Interviewer: The target is a DNA-binding protein from the FCB group of bacteria, possibly one domain of it. Its sequence: MRIQLSGLHEEPHTFNRKCSAVIYFDDIETFPDDLSIRATVNREGNSLRLLIDAELTGCFNCDRCGAPLKNQYHCREEFFFMFEEDDHSLEDHESGIIPRGALELDISQEIRDTIILTLPYQHFCTEDCRGICPKCGVDLNKKECKCQHDNVEPRWEALKELKKKKK
The binder is a minibinder of 86 residues. Its starting sequence: SYSAEELIEEIVEAAVFQDNPEVLEKDSYPIEDVLESLEREGLKVEKFEVNGATLYLAPDKNVASVYAEKGDRLRLIIEDSLSSSQ

Predicted complex (target, then binder):
């Protein structure tokens, strides 16, 4: 996505894109639906502030029970650029430096970065997901497991026997 | 003042639209209906053929749209706009 730099003032300028997510990610199974991008650009003297808001659908599997998930995500990140003042360097521009005389800024990498850095590393169907029994593999959210669990401290077993009601 | 080559480069690099028919089936419309709608808006449409894909570009001062062709239908794959021009 390229942002036209001519005509930018101190007021914010908003550029919008709605597109297939395959433009930025080579993974239609994870990102099957359209991506909505709002790029807000604000120039202050010799600097440029870029705010990216991105909305997309993500298809994942629960990291506890494996259930398929399809969720909406809002990703937001801010970037800063400086305009090259003089032609002092013979090298290509550094990251975050806009070359002198540039008419456009390509923000495609910033869009990818916004989404990659903001998406959760792990995905859960619910915060209360009980997951899969490690012994028998049943989904504990749907069924009770009869497998033995050694989670009770042995010292408490004797006390529990003493506390049982008669009848 | 959109650059058609630059928008098309983004699509060509993706190159996945031809191999993913599900991408092109969503929100697609008959070619004639899309072209009539764009002509009614006063937009000149440019047709491009790149890597076996047929694309239609409808540039405007405030909006640029790119459509991909599948059969007799077009799907909007990029829509860029300026909201601060108001």
């Amino acid at each position: 996505m390229r942002i036209q730099l001519s005509g930018l003032h101190e007021e914010p300028h908003t550029f919008n894109r709605k597109c297939s997510a395959v433009i930025y990610f080579d993974d239609i199974e994870t990102f099957p639906d359209d991506l909505s991008i709002r790029a807000t650009v604000n120039r202050e003297g010799n600097s440029l502030r870029l705010l990216i808001d991105a909305e997309l659908t993500g298809c994942f599997n629960c990291d506890r029970c494996g259930a398929p998930l399809k969720n909406q995500y809002h990703c937001r990140e801010e970037f800063f650029f400086m305009f090259e003042e003089d032609d002092h360097s013979l090298e290509d521009h550094e990251s975050g430096i806009i070359p002198r005389g540039a008419l456009e800024l390509d923000i495609s990498q910033e869009i990818r970065d916004t989404i990659i850095l903001t998406l959760p590393y792990q995905h859960f169907c619910t915060e209360d997901c009980r997951g899969i029994c490690p012994k028998c593999g049943v989904d504990l959210n749907k069924k009770e497991c009869k497998c033995q669990h050694d989670n009770v401290e042995p010292r408490w077993e004797a006390l529990k026997e003493l506390k049982k009601k008669k009848k | 003042s959109y650059s058609a080559e630059e928008l098309i480069e983004e699509i060509v690099e993706a190159a996945v639209f031809q191999d993913n028919p599900e991408v092109l089936e969503k929100d697609s419309y008959p070619i004639e209906d899309v072209l009539e709608s764009l002509e009614r808006e006063g937009l000149k449409v440019e047709k491009f053929e790149v890597n076996g894909a047929t694309l239609y570009l409808a540039p405007d001062k405030n909006v640029a749209s790119v459509y991909a062709e599948k059969g007799d239908r077009l799907r909007l794959i990029i829509e860029d706009s300026l909201s601060s021009s108001q």
Where on the target does it sit?

Designer: Mostly along one edge strand. The target's His13 to Cys19 form a strand, and the binder's fourth strand, around Ile77 to Ser84, lies beside it, with backbone hydrogen bonds at every other residue. Next to that strand, the target offers a short greasy helix with Val22 and Ile23, then a loop with Ile28, Pro32 and Asp34. The binder's helix 2 and the loop after it face this part. Charge matters too: target Arg17 lies between two binder acids, Glu10 on helix 1 and Asp80 on strand 4.

Interviewer: What kind of evidence stands behind the outcomes?

Designer: Structures and outcomes alike are computed, not measured: each effect comes from comparing how a structure prediction model scores the interface with and without the change. Whether any of these designs really binds is unknown.

Interviewer: The first trial is N20L, on binder helix 2. Asn20 is polar and only grazes target Ile28. What does leucine do?

Designer: It outperforms the starting design in silico, so N20L is carried forward. The contacts don't explain why. Leu20 has no steady contact with the target, and two contacts elsewhere disappear: the salt bridge from binder Lys26 to target Asp33, and the packing of binder Ile78 against target Cys19. The gain is best treated as an unexplained prediction.

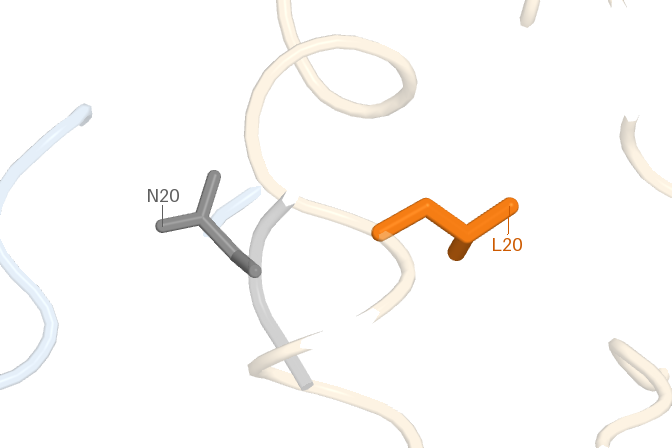
N20L on binder helix 2, with the old side chain gray and the new one orange; target residues would be blue, but none is close enough to be drawn. Only one of the repeated predictions is pictured each time, with dashes for its possible hydrogen bonds; the text follows the consensus of the predictions, so the two can differ.

Interviewer: Next is D80W, on strand 4. Asp80 packs against target Arg17 and forms a salt bridge with it. What happens with a large aromatic there?

Designer: The mutation is predicted to diminish binding severely, and Asp80 stays. The model doesn't settle on a pose it trusts, so there are no new contacts to read. A likely factor is that tryptophan has no negative charge to pair with Arg17.

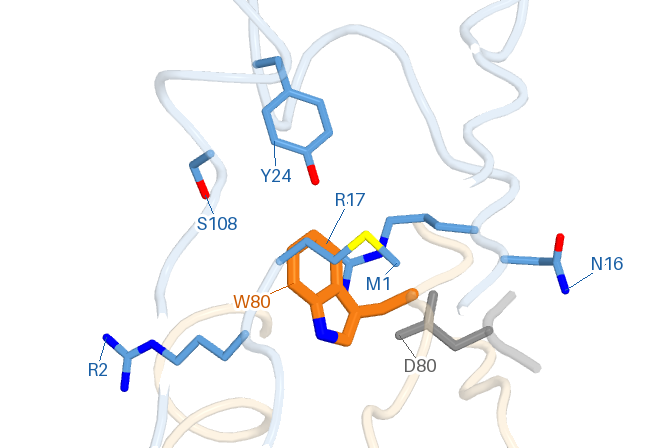
D80W on binder strand 4, shown with target residues Met1, Arg2, Asn16, Arg17, Tyr24 and Ser108.

Interviewer: Then A14F, in the loop before helix 2. Ala14 lightly touches target Ile23. Does a bigger hydrophobic side chain help?

Designer: No, it underperforms the best design so far in silico, and alanine is kept. Phe14 does pack more firmly on Ile23, so the local contact grows while the prediction worsens. Perhaps the bulky ring is hard to accommodate in this spot, though the contacts don't show a cost directly.

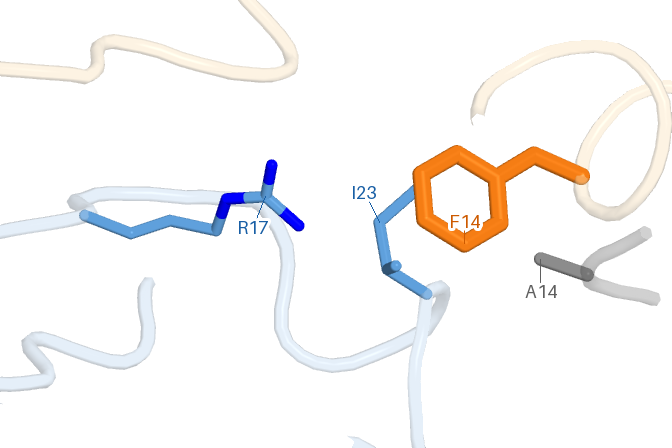
A14F in the binder loop before helix 2, shown with target residues Arg17 and Ile23.

Interviewer: I78Y is on strand 4. Ile78 packs on target Arg17 and Ile23. How does tyrosine fare?

Designer: It is predicted to bind far more weakly, so isoleucine remains. Again there is no trustworthy pose, and the fate of those two contacts can't be read. One plausible reason is size and polarity: tyrosine is larger than isoleucine and brings a hydroxyl to a place where an aliphatic side chain meets Ile23.

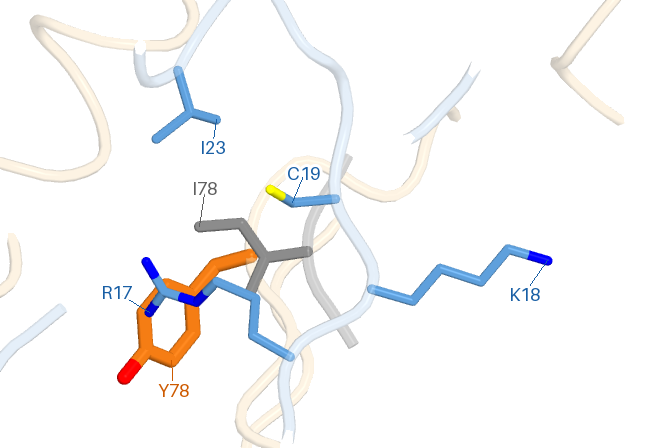
I78Y on binder strand 4, shown with target residues Arg17, Lys18, Cys19 and Ile23.

Interviewer: E79D keeps the charge and only shortens the side chain. In the best design so far, Glu79 pairs with target Lys18, backbone to backbone. Is that a mild change?

Designer: Not according to the model: predicted binding is greatly reduced, and Glu79 stays. The predicted arrangement is too uncertain to interpret. The listed contact is made by the backbone, which both residues have, so the contacts don't explain why losing one carbon should matter so much.

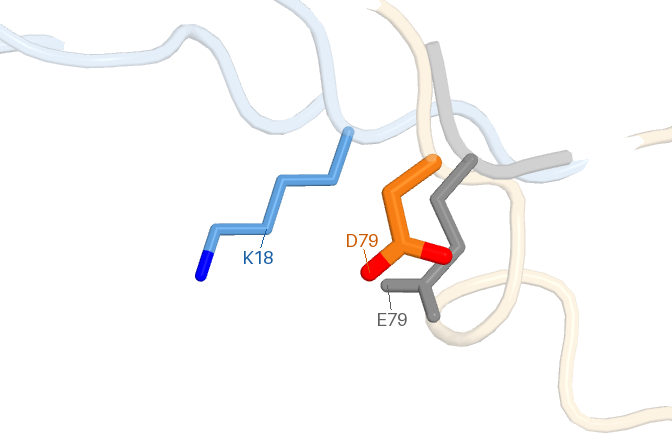
E79D on binder strand 4, shown with target residue Lys18.

Interviewer: Back to position 80 with D80N. Asparagine is almost the same size as aspartate but uncharged. Is that enough for target Arg17?

Designer: It underperforms by a wide margin in silico, and Asp80 is retained. This time the pose is readable: Asn80 makes a hydrogen bond to Arg17, but the salt bridge and the packing are gone. The likely reason is the missing negative charge, since a neutral partner usually holds an arginine less strongly.

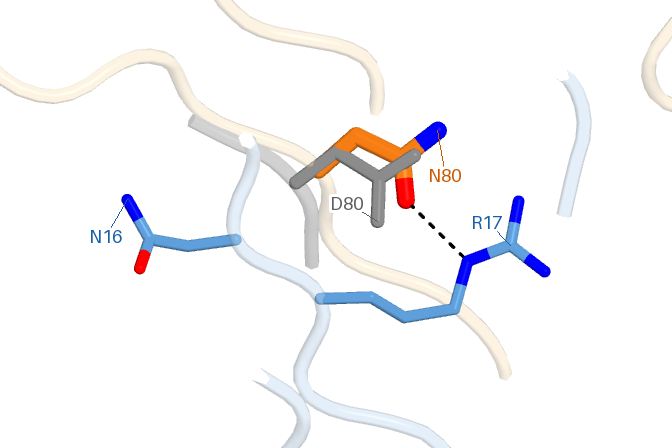
D80N on binder strand 4, shown with target residues Asn16 and Arg17.

Interviewer: E10Q makes a similar swap on helix 1. Glu10 forms a salt bridge with target Arg17 and a hydrogen bond to the backbone of target Met1. What does glutamine change?

Designer: Binding is predicted to be far weaker, so the glutamate stays. Gln10 still hydrogen-bonds to Arg17 and packs on target Met1 and Arg2, but the salt bridge is lost, along with the hydrogen bond to Met1. Elsewhere the model adds contacts: binder Asp19 packs on Val22, Glu22 on Ile28, and Lys26 pairs with Asp33. They don't rescue the prediction, which suggests that the charge on Glu10 counts for a lot.

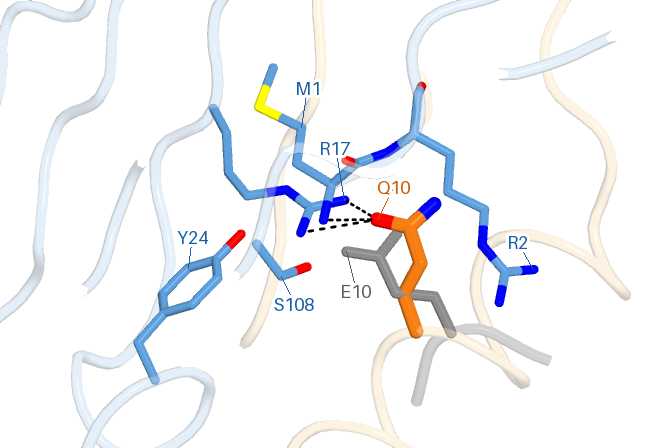
E10Q on binder helix 1, shown with target residues Met1, Arg2, Arg17, Tyr24 and Ser108.

Interviewer: S81H is on strand 4, where Ser81 hydrogen-bonds through its backbone to target Asn16, both to its backbone and to its side chain. Does histidine fit?

Designer: Predicted binding is reduced, and serine is kept. His81 preserves the backbone-to-backbone bond but loses the second one to Asn16. Farther away, binder Glu6 loses a hydrogen bond to target Gln4. A bulkier side chain may disturb this part of the strand pairing.

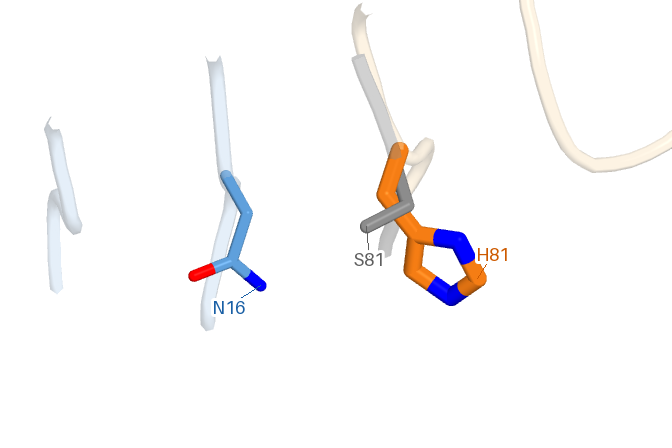
S81H on binder strand 4, shown with target residue Asn16.

Interviewer: K26R swaps one positive charge for another, in the loop after helix 2. Lys26 skims target Ile28 and Pro32. Any difference?

Designer: Predicted binding is essentially unchanged, and the best design so far keeps its lysine. Arg26 shifts to a light touch on target Asp34. Binder Pro21 gains packing on Ile28, while binder Arg75 loses its salt bridge with Asp34. These gains and losses may roughly offset each other.

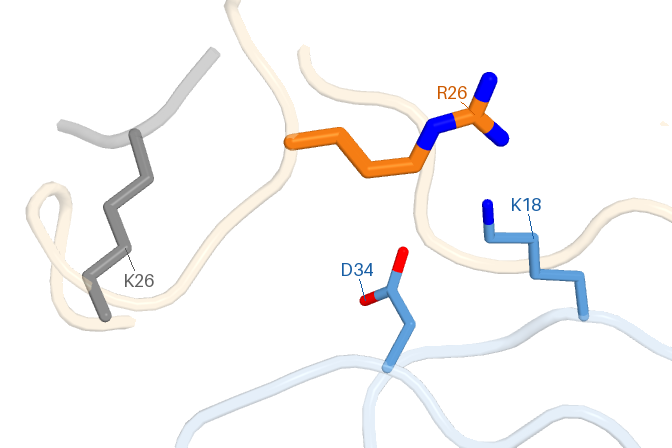
K26R in the binder loop after helix 2, shown with target residues Lys18 and Asp34.

Interviewer: D80V puts a small hydrophobic residue opposite target Arg17. Does that work better than the other replacements at 80?

Designer: It is also predicted to diminish binding sharply, and Asp80 stays. As with tryptophan, no pose is reliable enough to read. Valine can't form a salt bridge with Arg17, which fits the pattern seen with the other uncharged residues here.

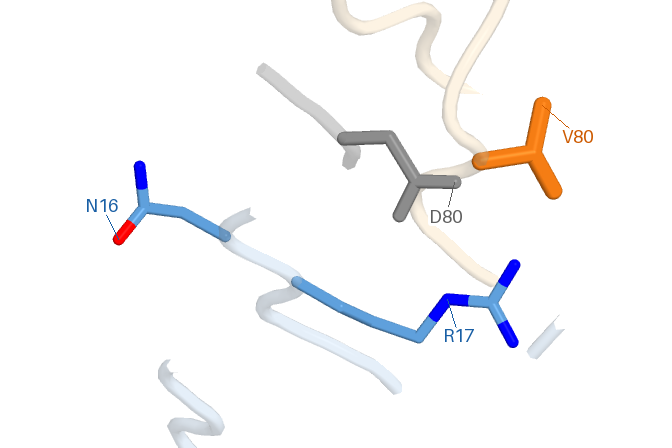
D80V on binder strand 4, shown with target residues Asn16 and Arg17.

Interviewer: S81I tries a branched, greasy side chain where histidine was tried before. What does the model say?

Designer: The variant is predicted to bind more weakly than the best design so far, so Ser81 remains. As with histidine, the backbone pairing with target Asn16 survives but the extra hydrogen bond to its side chain goes. Binder Glu6 loses its bond to Gln4, and Glu9 its salt bridge with target Arg2. Histidine and isoleucine differ in polarity but are both bulkier than serine, so size is the likelier problem.

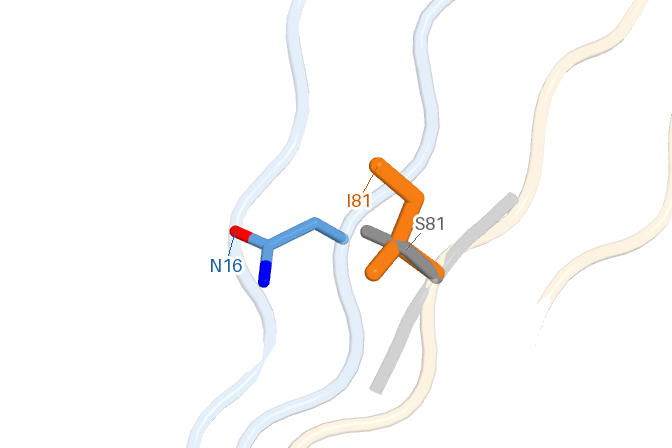
S81I on binder strand 4, shown with target residue Asn16.

Interviewer: D80E keeps the negative charge and adds one carbon. Is charge all that position 80 needs?

Designer: Apparently not. D80E falls far behind in silico, and aspartate holds its place. Glu80 still packs on target Arg17 and keeps the salt bridge. The losses are elsewhere: binder Glu6 lets go of Gln4, and Glu9 and Glu13 both lose salt bridges with Arg2, while Glu10 gains packing on target Ile23. The longer side chain may shift the binder slightly, so length seems to matter as well as charge.

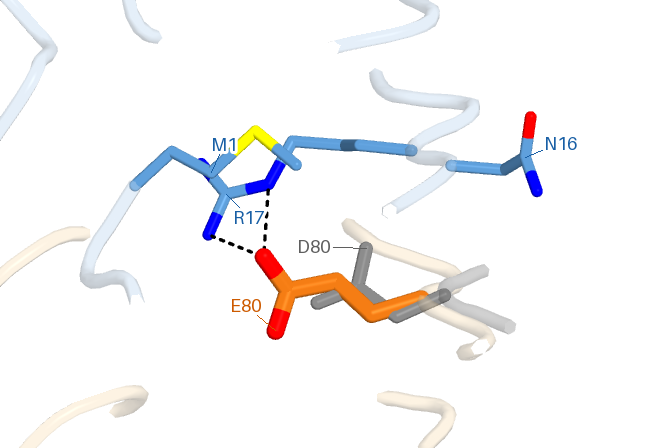
D80E on binder strand 4, shown with target residues Met1, Asn16 and Arg17.

Interviewer: V16T is on helix 2, where Val16 packs on target Val22. What if that residue becomes partly polar?

Designer: Predicted binding holds level, and valine is kept. Thr16 trades the packing on Val22 for a hydrogen bond to that residue's backbone, and it packs on target Asp26. Lys26 also regains its salt bridge with Asp33. Threonine is close to valine in size, and its hydroxyl finds a partner, which may be why nothing is lost overall.

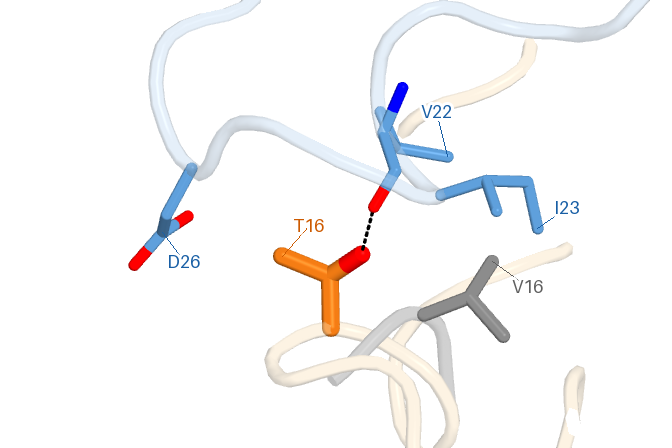
V16T on binder helix 2, shown with target residues Val22, Ile23 and Asp26.

Interviewer: L82Y is near the end of strand 4. Leu82 packs on target Phe15. What does an aromatic residue with a hydroxyl do?

Designer: It is predicted to boost binding, and L82Y joins N20L in the best design so far. Tyr82 keeps the packing on Phe15, adds packing on target His13, and hydrogen-bonds to His13. Nearby, binder Ser84 packs on His13 and Ser85 pairs with the backbone of target Pro12. Tyrosine probably suits the spot because it can stack on aromatic neighbors and also make a polar contact.

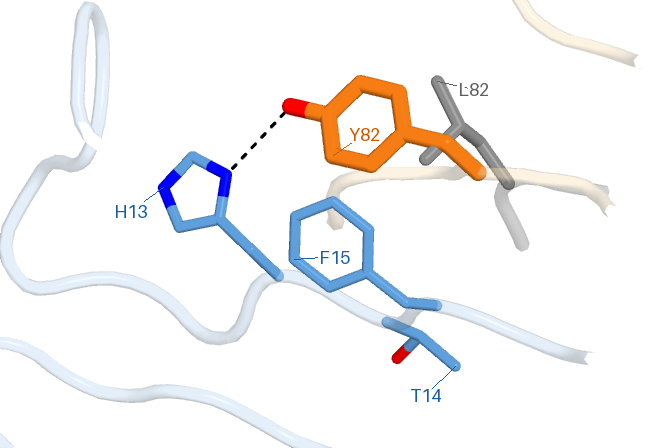
L82Y on binder strand 4, shown with target residues His13, Thr14 and Phe15.

Interviewer: Y82E then replaces that tyrosine with a charged residue. Can glutamate do the same job?

Designer: It underperforms in silico, and Tyr82 stays. Glu82 still packs on Phe15 but loses both contacts with His13. Farther off, Glu13 loses its salt bridge with Arg2 and Val16 its packing on Ile23, though Glu13 also moves away from the like charge of target Asp106. The missing aromatic ring is a reasonable explanation.

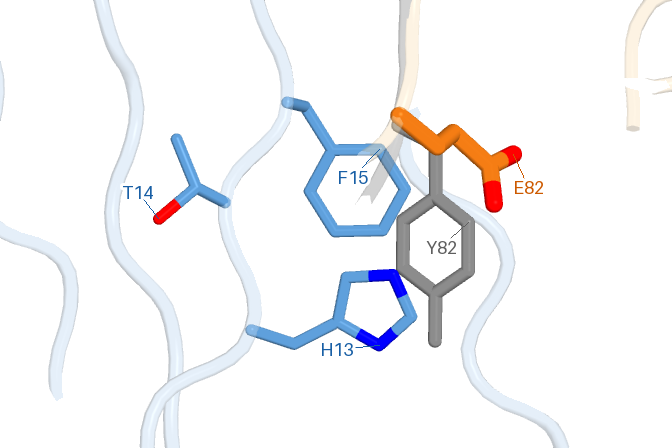
Y82E on binder strand 4, shown with target residues His13, Thr14 and Phe15.

Interviewer: V23I adds one carbon on helix 2, at a position where Val23 has no steady contact with the target. Does it matter?

Designer: The model expects tighter binding, so V23I is carried forward with N20L and L82Y. The binder's Ile23 now packs on target Val22, and Lys26 gains a hydrogen bond to the backbone of Pro32. Against that, Glu9 and Glu13 lose their salt bridges with Arg2, and Glu13 no longer sits near Asp106. The extra reach of isoleucine toward a greasy neighbor probably helps.

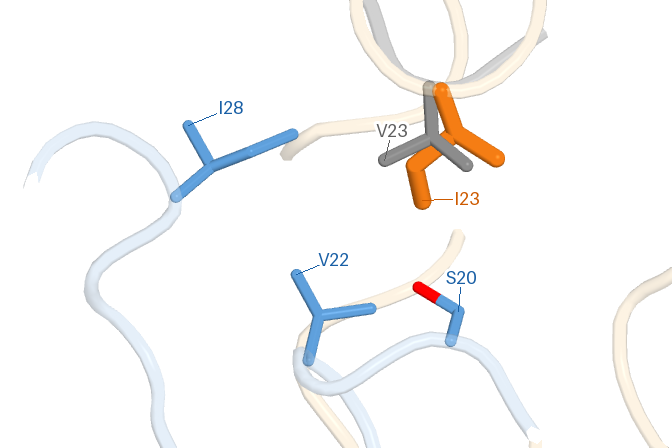
V23I on binder helix 2, shown with target residues Ser20, Val22 and Ile28.

Interviewer: D19L is on the same helix. Asp19 packs on target Val22 but sits near the like charge of target Asp26. Does removing that charge pay off?

Designer: Predicted binding is unchanged, and Asp19 is kept. Leu19 packs on both Val22 and Asp26, and Lys26 gains packing on Ile28, but Val16 loses its contact with Ile23. Relief from the like charge may be offset by that loss.

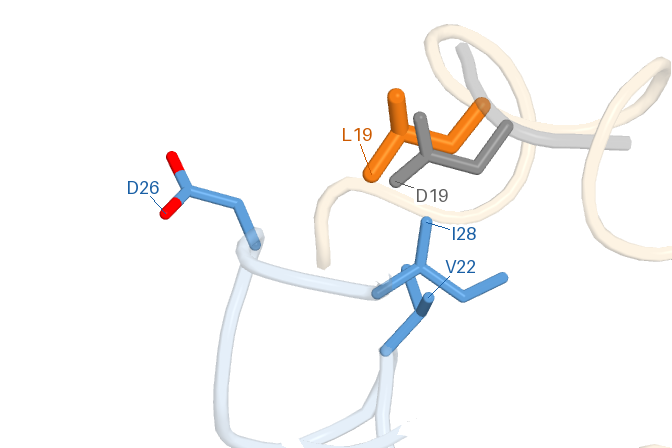
D19L on binder helix 2, shown with target residues Val22, Asp26 and Ile28.

Interviewer: And S83K, on strand 4, where Ser83 pairs with target Thr14 backbone to backbone?

Designer: It performs on a par with the best design so far in silico, and serine stays. Lys83 keeps the same backbone pairing, and binder Glu6 gains a hydrogen bond from its backbone to target Arg2. The long side chain makes no listed contact of its own, which fits a neutral result.

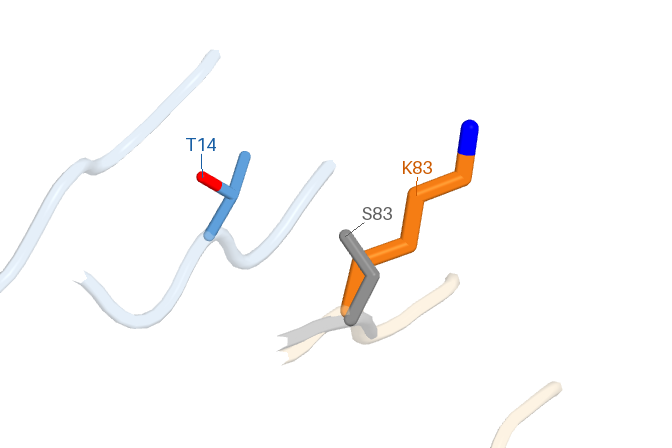
S83K on binder strand 4, shown with target residue Thr14.

Interviewer: Which design comes out on top overall?

Designer: The one carrying N20L, L82Y and V23I. It is predicted to bind far more tightly than the starting design, and its modelled interface is confident. Its sequence: SYSAEELIEEIVEAAVFQDLPEILEKDSYPIEDVLESLEREGLKVEKFEVNGATLYLAPDKNVASVYAEKGDRLRLIIEDSYSSSQ

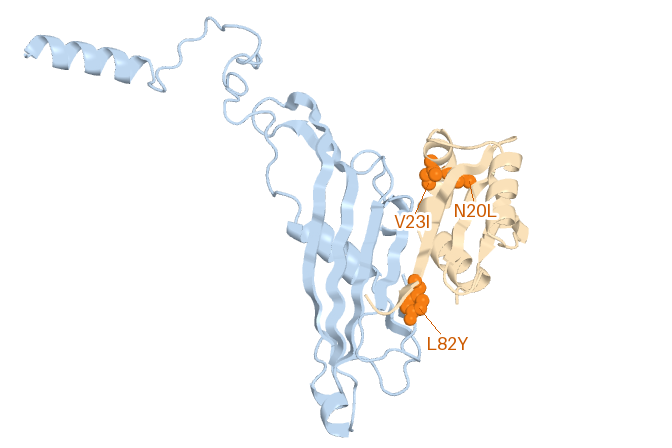
The whole final complex, with the target pale blue, the binder pale orange, and the side chains that differ from the start as orange spheres.

Interviewer: So what does this target want from a binder?

Designer: The predictions favor a strand laid along target residues His13 to Cys19, with its side chains chosen position by position. Opposite Arg17 they favor two acids. Position 80 wants aspartate specifically: uncharged residues do far worse, and so does glutamate, even with its salt bridge intact. Position 10 wants glutamate rather than glutamine.

Near His13 and Phe15, position 82 favors tyrosine over both leucine and glutamate. At 78, facing Ile23, isoleucine is preferred to tyrosine. Position 81 should stay small, as both bulkier residues weaken the prediction, while 83 tolerates lysine. Glutamate at 79 is worth keeping, though the contacts don't say why.

Against the greasy helix, isoleucine at 23 is favored for its packing on Val22, and alanine at 14 is preferred to phenylalanine. Leucine at 20 also helps, for reasons the contacts leave open. Positions 16, 19 and 26 accept the substitutions tried, so they offer some freedom.

What to avoid is losing the charge opposite Arg17, adding bulk at 14 or 81, and assuming that a new contact means a better binder. Phe14 gains packing and Gln10 brings several new contacts, yet both are predicted to bind more weakly.